Scientist: The target is a pentapeptide repeat-containing protein from Actinomycetes: MSGSYFSEASAIQADFHGTDLFMADLSDADLRGAQFAQANLTGSDLTNALLADEDGTNAANFRGAVADATTKWPTDFDPAQAGVEDVTDSASEMANSTDE

The starting design is an antibody Fv: VH: EVQLVQSGAEVKKPGESLKISCKGSGYDFDFLYIGWVRQMPGKGLEWMGIINPYISDTRYSPSFQGQVTISADKSISTAYLQWSSLKASDTAMYYCARSSVFFRFVAFFIWGQGTMVTVSS VL: DIQMTQSPSTLSASVGDRVTITCRASQSISNYLAWYQQRPGKAPKLLIYKASRLRSGVPSRFSGSGSGTEFTLTISSLQPDDFATYYCQHSSGDTYPHTFGQGTKVEIK

The predicted pose of the binder on its target:
Amino acid sequence: MSGSYFSEASAIQADFHGTDLFMADLSDADLRGAQFAQANLTGSDLTNALLADEDGTNAANFRGAVADATTKWPTDFDPAQAGVEDVTDSASEMANSTDE
Amino acid sequence: EVQLVQSGAEVKKPGESLKISCKGSGYDFDFLYIGWVRQMPGKGLEWMGIINPYISDTRYSPSFQGQVTISADKSISTAYLQWSSLKASDTAMYYCARSSVFFRFVAFFIWGQGTMVTVSS
Amino acid sequence: DIQMTQSPSTLSASVGDRVTITCRASQSISNYLAWYQQRPGKAPKLLIYKASRLRSGVPSRFSGSGSGTEFTLTISSLQPDDFATYYCQHSSGDTYPHTFGQGTKVEIK
């Protein structure tokens, strides 16, 4: 299995504001302090990514980031409380309409 | 460093109102739960409630629902605990504490120094 | 509400002793359990989260175990600084309130 664009990367405090990260591989990356405001994280993989220190300091900023049910998050991460907008229902409604 | 600084000790009479504060520093206040914990003299810790200031989500213990108000002002990184009418039984130490909103384990990593509230005639 | 019950309420031990404190939840809380230490006149401090994860900076003589409804805090070799009251707490963000146990006072002989 080859690494993707950001897998295992050190991207501490990286600026992803407004970035299209659709289906990006961010797995195992160090993302502490990274800025994801307005980023598209639908379909992306953040499995095992380091998003904050254990006490929540140096946290990545997900306010206004967009994700769906296919986005993979680290264990115990709570995207809703972190301000991630979940667009799963909109995507599901669109898929259902297309089938009709 | 990361701190929660609480307002000073209070001596009040029954029926008076009170608002005590918990000011954060060294972190982004919007990414934290701020919780309030009561400890009556010689007693254990009692979870009162918690707030996520970013989305204004507040939860109370049933024992404290309707008895106190938990609020926050993000612009000055401050959480509040408020009574409209104090009772002598409100005499206690009150701690604020924080956890990350990022994790489903809501453990209190940082605690304020406590605010002693004494309510007596 | 989930009730958290600690035992014993008080224990006395000598320096070097292995000390075990138990905490029982009235219903399953998976591993969402925290342990705190409170020294007299001080604010509590977190020792362990997620039942078994040692907070950075906490001495390795402290350990936690358990899941579901039964949890333990162990001090492998009691030190003079370990005189304190210990509290467990249910800490799942999916379930409220986050009830504390009633506490266990550890007295050094």
């Amino acid at each position: 299995m080859s690494g993707s664009y950001f897998s295992e990367a050190s991207a501490i405090q990286a600026d992803f504001h407004g970035t299209d990260l659709f289906m990006a591989d961010l797995s195992d990356a160090d993302l502490r302090g990274a800025q994801f405001a307005q980023a598209n994280l639908t379909g992306s993989d953040l499995t095992n990514a380091l998003l904050a220190d254990e006490d929540g300091t140096n946290a990545a900023n997900f306010r206004g980031a967009v994700a769906d049910a296919t986005t993979k998050w680290p264990t115990d991460f709570d995207p809703a409380q972190a301000g991630v907008e979940d667009v799963t229902d909109s995507a599901s409604e669109m898929a259902n309409s297309t089938d009709e | 460093e990361v701190q929660l600084v609480q307002s000073g000790a209070e001596v009040k009479k029954p029926g008076e109102s009170l608002k005590i504060s918990c000011k954060g520093s060294g972190y982004d206040f919007d990414f934290l739960y701020i919780g309030w914990v009561r400890q009556m003299p010689g007693k254990g810790l009692e979870w009162m409630g918690i707030i996520n200031p970013y989305i204004s989500d507040t939860r109370y213990s049933p024992s404290f629902q309707g008895q106190v108000t938990i609020s926050a002002d993000k612009s000055i990184s401050t959480a509040y605990l408020q009574w409209s009418s104090l009772k002598a039984s409100d005499t206690a130490m009150y701690y604020c504490a924080r956890s990350s909103v990022f994790f489903r384990f809501v453990a209190f990593f940082i605690w304020g120094q406590g605010t002693m509230v004494t309510v007596s005639s | 509400d989930i009730q958290m019950t600690q035992s014993p309420s008080t224990l006395s031990a000598s320096v070097g002793d292995r000390v075990t404190i138990t905490c029982r939840a009235s219903q399953s809380i998976s591993n969402y359990l925290a342990w705190y230490q409170q020294r007299p006149g001080k604010a509590p401090k977190l020792l362990i989260y997620k039942a078994s994860r040692l907070r950075s900076g906490v001495p390795s003589r402290f350990s936690g175990s358990g899941s579901g409804t039964e949890f333990t805090l162990t001090i492998s070799s009691l030190q003079p600084d370990d005189f304190a009251t210990y509290y467990c707490q249910h800490s799942s963000g999916d379930t409220y309130p986050h009830t504390f146990g009633q506490g266990t006072k550890v007295e050094i002989k």

Numbering sequentially along each chain, how does it sit?

Colleague: Every pose and outcome here comes from structure prediction rather than experiment. In CDR-H3, heavy F102 nestles among target A52, A59, A60, F62, F77 and A82, while heavy F102 and R104 pair backbones with target D78 and D76. CDR-H1 and CDR-H2 cover target R63 and Q81, and the light chain meets target E54 and D76.

Scientist: Should heavy F103→W in CDR-H3, with light S56→L in CDR-L2, be avoided?

Colleague: Not necessarily; the pair is predicted to be neutral. The larger ring rests on target F77 instead of A52. Leucine gives up serine's side-chain hydrogen bond to target E54 but keeps the backbone one.

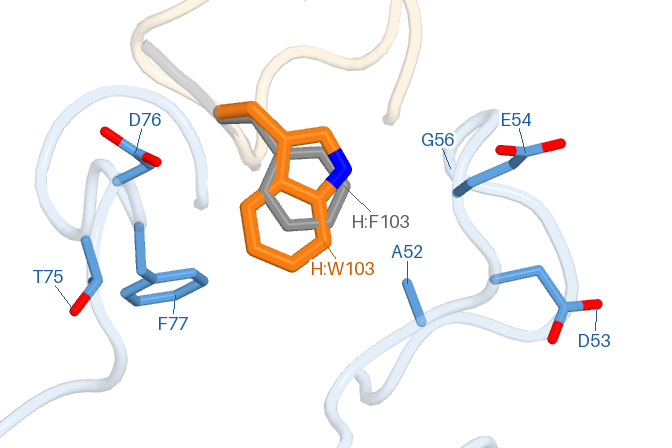
Heavy F103→W near target A52, D76 and F77, with the old side chain gray, the new one orange and the target blue. In every panel, a dashed line is a polar contact in that particular model; the text goes by what most predictions agree on, which may be fewer bonds.

Scientist: Is heavy N52→D in CDR-H2, with heavy F109→Y in CDR-H3, likely to make the binder stickier?

Colleague: No, it is predicted to be less sticky. Aspartate loses asparagine's hydrogen bonds to target Q81, and heavy Y33 slips off that residue. Tyrosine stays against target E54 and D55, adding a hydrogen bond to the E54 backbone. Either mutation could be responsible.

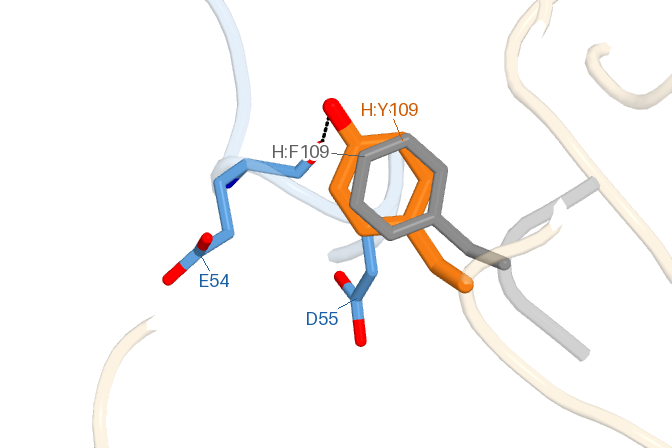
Heavy F109→Y beside target E54 and D55.

Scientist: If we make heavy V101→T in CDR-H3, do we lose affinity?

Colleague: No, predicted affinity is kept. Threonine is shaped much like valine and leans on target Q81 in the same way, so this spot seems to tolerate a hydroxyl.

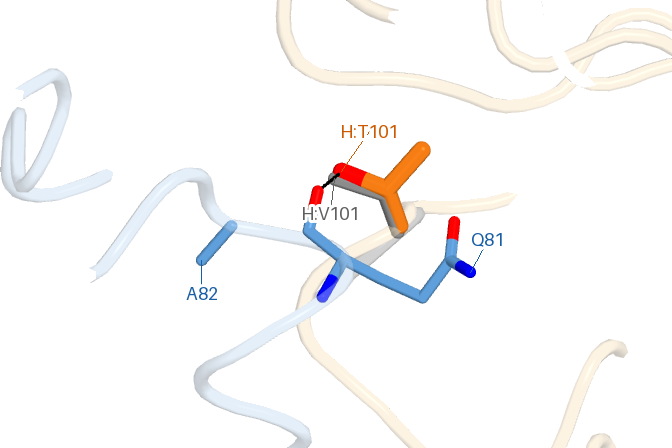
Heavy V101→T near target Q81 and A82.

Scientist: Should we avoid heavy F109→H together with light S56→K?

Colleague: Yes, modelled binding drops. Histidine touches target D55 but no longer E54, and lysine loses serine's hydrogen bonds to E54. A positive charge near an acid does not guarantee a salt bridge: this one finds no lasting partner.

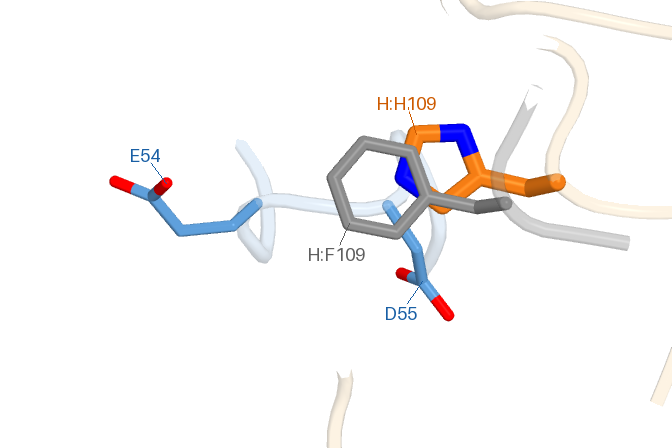
Heavy F109→H with target E54 and D55.

Scientist: Is heavy F109→L, plus light R55→E in CDR-L2, likely to give a stickier design?

Colleague: No, it is predicted to be far less sticky, and no reliable pose emerges. In the parent sequence, heavy F109 lies against target E54 and D55, and light R55 grazes E54. Removing the ring while bringing another acid near them plausibly hurts, though the effects can't be separated.

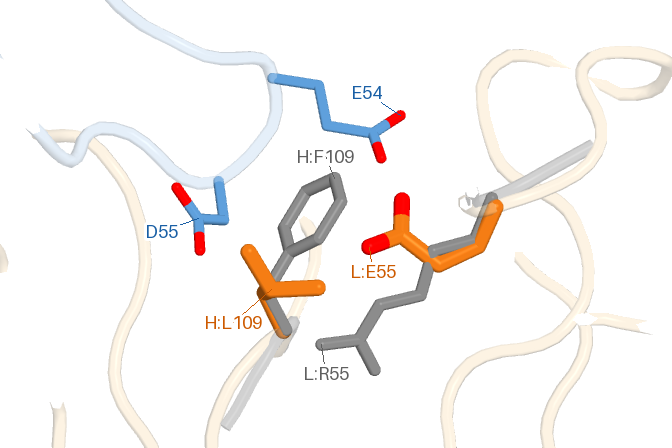
Heavy F109→L and light R55→E, overlaid on the parent's pose beside target E54 and D55.

Scientist: If we make heavy F105→L in CDR-H3 and light Y32→H in CDR-L1, do we lose affinity?

Colleague: Yes, computed affinity falls. Heavy F105 presses against target D76 and light Y32 hydrogen-bonds to it, but neither replacement holds a contact. The smaller side chains may simply fall short.

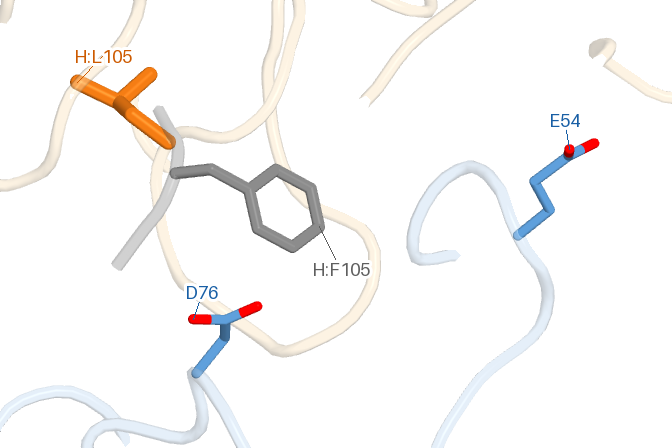
Heavy F105→L near target E54 and D76.

Scientist: Should heavy R104→I in CDR-H3 be avoided?

Colleague: Not necessarily; it is neutral in the predictions. Isoleucine drops the contacts with target F77 and D78, yet still sits against D76 and keeps the backbone hydrogen bond to it. That suggests the main chain matters more here than the charge.

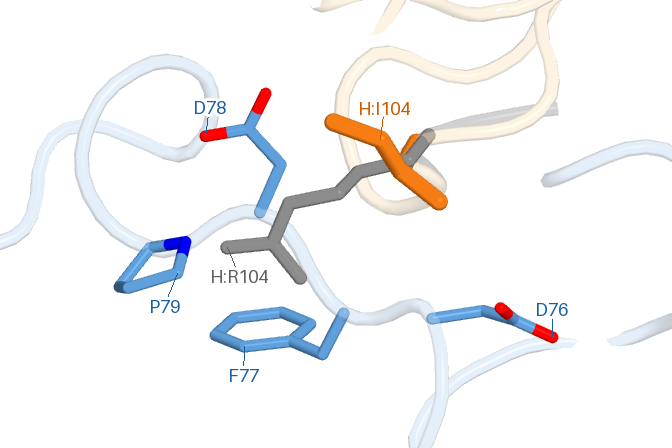
Heavy R104→I alongside target D76, F77 and D78.

Scientist: Is heavy N52→P likely to make the binder stickier?

Colleague: No, predicted binding is about unchanged. Proline cannot make asparagine's hydrogen bonds to target Q81, so they appear dispensable. Some packing on target R63 goes too, while heavy F103 picks up target F77.

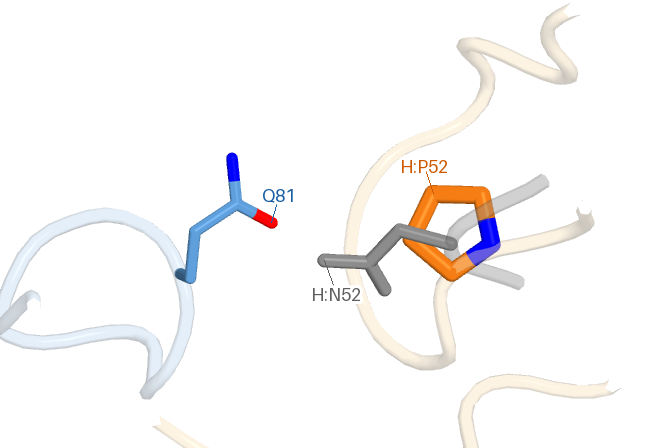
Heavy N52→P near target Q81.

Scientist: If we make heavy F109→M alone, do we lose affinity?

Colleague: Yes, it is expected to fall. Methionine touches target E54 and D55 just as phenylalanine does, so the contacts don't explain it. Perhaps a rigid, flat ring fits there better than a flexible chain.

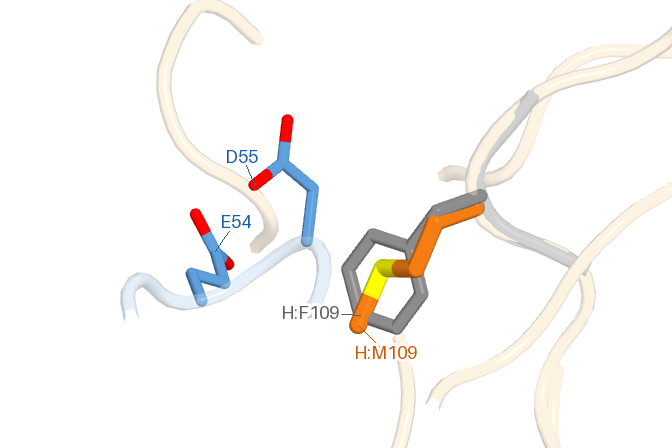
Heavy F109→M against target E54 and D55.

Scientist: Should heavy R104→K with heavy F109→S be avoided?

Colleague: Yes, predicted binding weakens. Lysine preserves most of arginine's contacts, apart from the hydrogen bond to target F77. Serine loses target E54 and D55, and light S56 loses its side-chain bond to E54. Since heavy 104 tolerates isoleucine, the missing ring is the likelier cause.

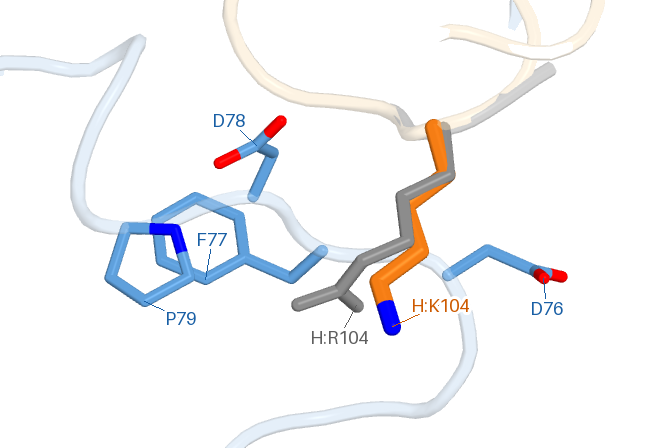
Heavy R104→K beside target D76, F77 and D78.

Scientist: Is heavy D57→N in CDR-H2 likely to make it stickier?

Colleague: No, the model leaves binding about the same. Both side chains only brush target Q81, so the charge at this edge probably matters little.

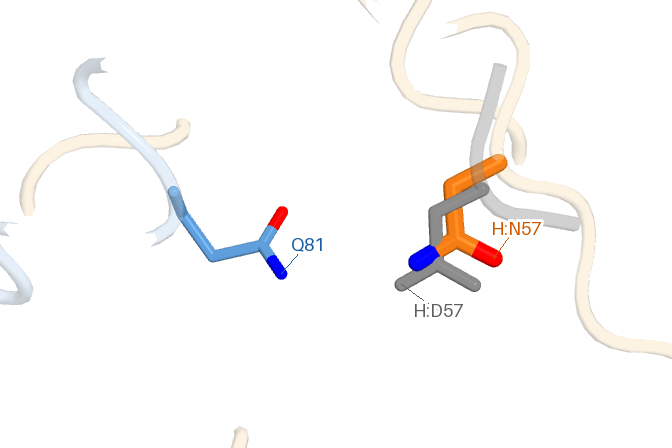
Heavy D57→N near target Q81.

Scientist: If we make heavy L32→Y in CDR-H1 along with heavy N52→D, do we lose affinity?

Colleague: No, we are predicted to gain it, and this becomes the parent sequence. Leucine has no stable contact, whereas tyrosine reaches target G56 and T57 and hydrogen-bonds to the G56 backbone. Heavy R98 gains a bond to target T57. Aspartate again lets go of target Q81, and heavy D30 trades its salt bridge with target R63 for a backbone bond. Tyrosine's reach is a plausible explanation, but neither mutation is tested alone.

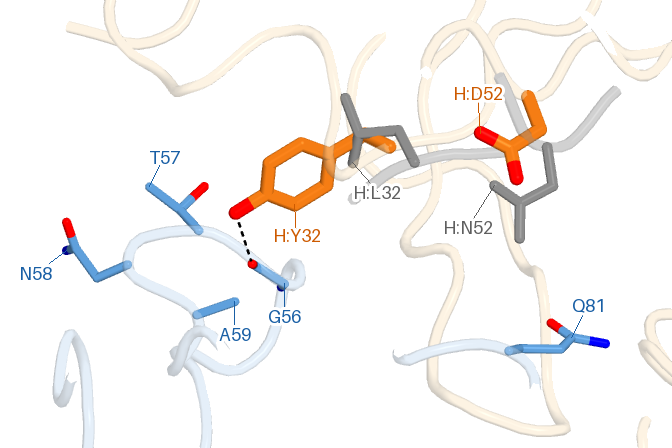
Heavy L32→Y and N52→D, with target G56, T57, A59 and Q81.

Scientist: Should heavy F102→L in CDR-H3 be avoided?

Colleague: No, it boosts predicted binding and is carried forward. Leucine exchanges target A52 and A82 for L51, keeping A59, F77 and the backbone bond to D78. Heavy Y32 gains contacts with target N58 and A59, and heavy Y33 returns to target Q81. A smaller hydrophobic side chain may let the neighboring loop settle closer.

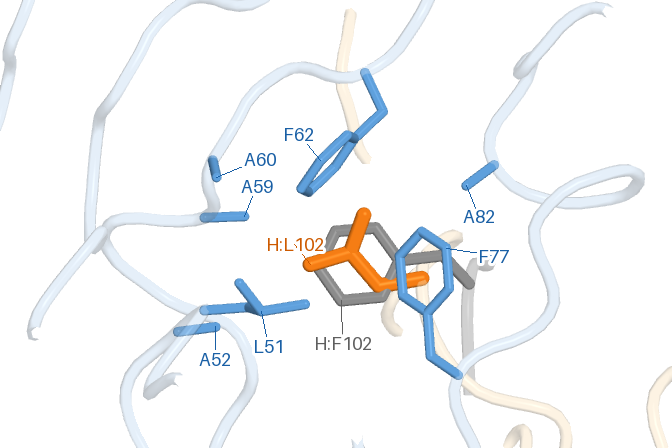
Heavy F102→L among target L51, A52, A59, F77 and A82.

Scientist: Is heavy F31→N in CDR-H1 likely to make the binder stickier?

Colleague: Yes, it is predicted to be stickier, and it joins the parent sequence. Asparagine keeps the packing on target N61 and adds a hydrogen bond to the target A60 backbone. An amide can satisfy exposed backbone as a phenyl ring cannot, which likely helps.

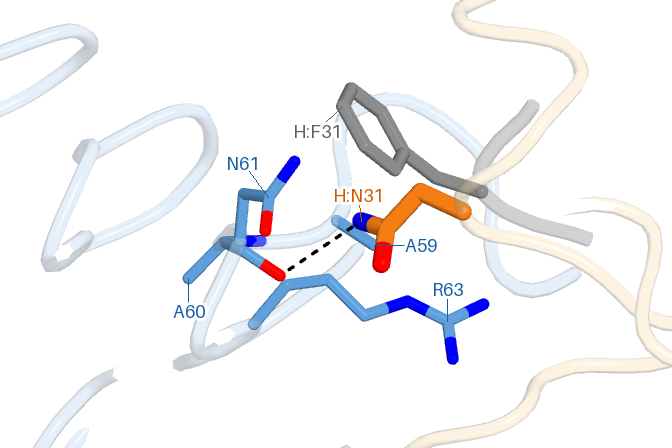
Heavy F31→N beside target A60 and N61.

Scientist: If we make heavy Y32→H, do we lose affinity?

Colleague: No, computed affinity holds about level, so the parent keeps tyrosine. Histidine retains only packing on target G56, losing T57 and the hydrogen bonds to the G56, N58 and A59 backbone. Meanwhile heavy R98 forms a salt bridge with target D55, and heavy V101 pairs backbones with target A82. These may compensate; tyrosine's bonds do not look essential.

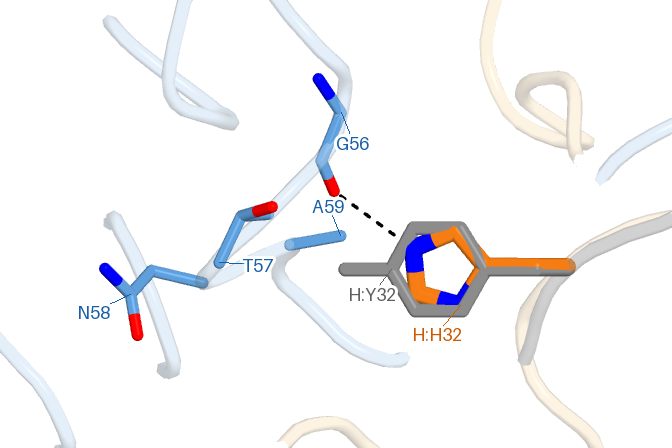
Heavy Y32→H along target G56, T57, N58 and A59.

Scientist: Should heavy R98→K with heavy F103→M, both in CDR-H3, be avoided?

Colleague: Yes, modelled binding drops. Lysine keeps the hydrogen bond to the target D55 backbone but loses T57, perhaps because it lacks arginine's forked tip. Methionine retains target D76, F77 and Q81 and adds L51, while heavy R104 loses its bond to target F77. The blame could lie with either mutation.

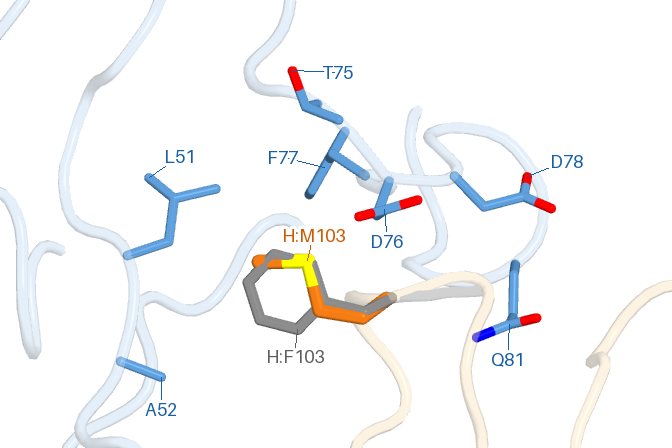
Heavy F103→M near target L51, D76, F77 and Q81.

Scientist: Which design is best overall?

Colleague: The one carrying heavy F31→N, L32→Y, N52→D and F102→L, with the light chain unchanged. Its predicted binding is far better than the start's, and its pose is confident, with heavy D52 now forming a salt bridge to target R63.

Its sequence is: VH: EVQLVQSGAEVKKPGESLKISCKGSGYDFDNYYIGWVRQMPGKGLEWMGIIDPYISDTRYSPSFQGQVTISADKSISTAYLQWSSLKASDTAMYYCARSSVLFRFVAFFIWGQGTMVTVSS VL: DIQMTQSPSTLSASVGDRVTITCRASQSISNYLAWYQQRPGKAPKLLIYKASRLRSGVPSRFSGSGSGTEFTLTISSLQPDDFATYYCQHSSGDTYPHTFGQGTKVEIK

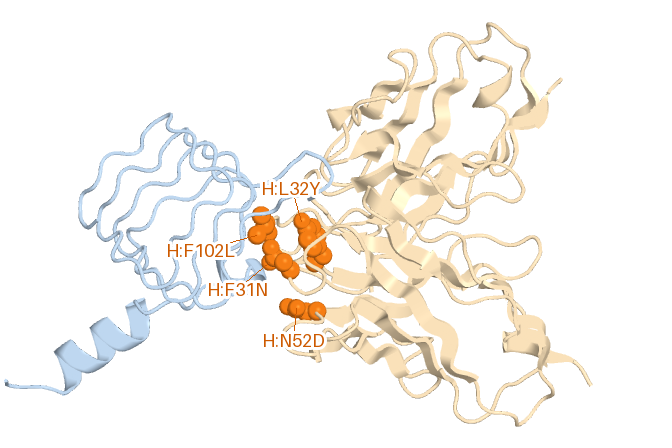
The whole final complex, with the target pale blue, the binder pale orange and the changed side chains as orange spheres.

Scientist: So what does this target want from a binder?

Colleague: The predictions favor a CDR-H3 whose backbone pairs with target D76 and D78, with leucine rather than phenylalanine at heavy 102 against target L51, A59 and F77. They favor CDR-H1 side chains that fit the target loop from G56 to N61: asparagine at heavy 31, and tyrosine or histidine at heavy 32.

Target E54 and D55 are best met by phenylalanine at heavy 109. Every design replacing it fares worse, though only methionine is tested alone. On evidence from paired mutations, keep heavy R98 for target D55 and T57, keep heavy F105 and light Y32 around target D76, and avoid an acid at light 55. Heavy 52, 57, 101 and 104 look more forgiving of the substitutions tried.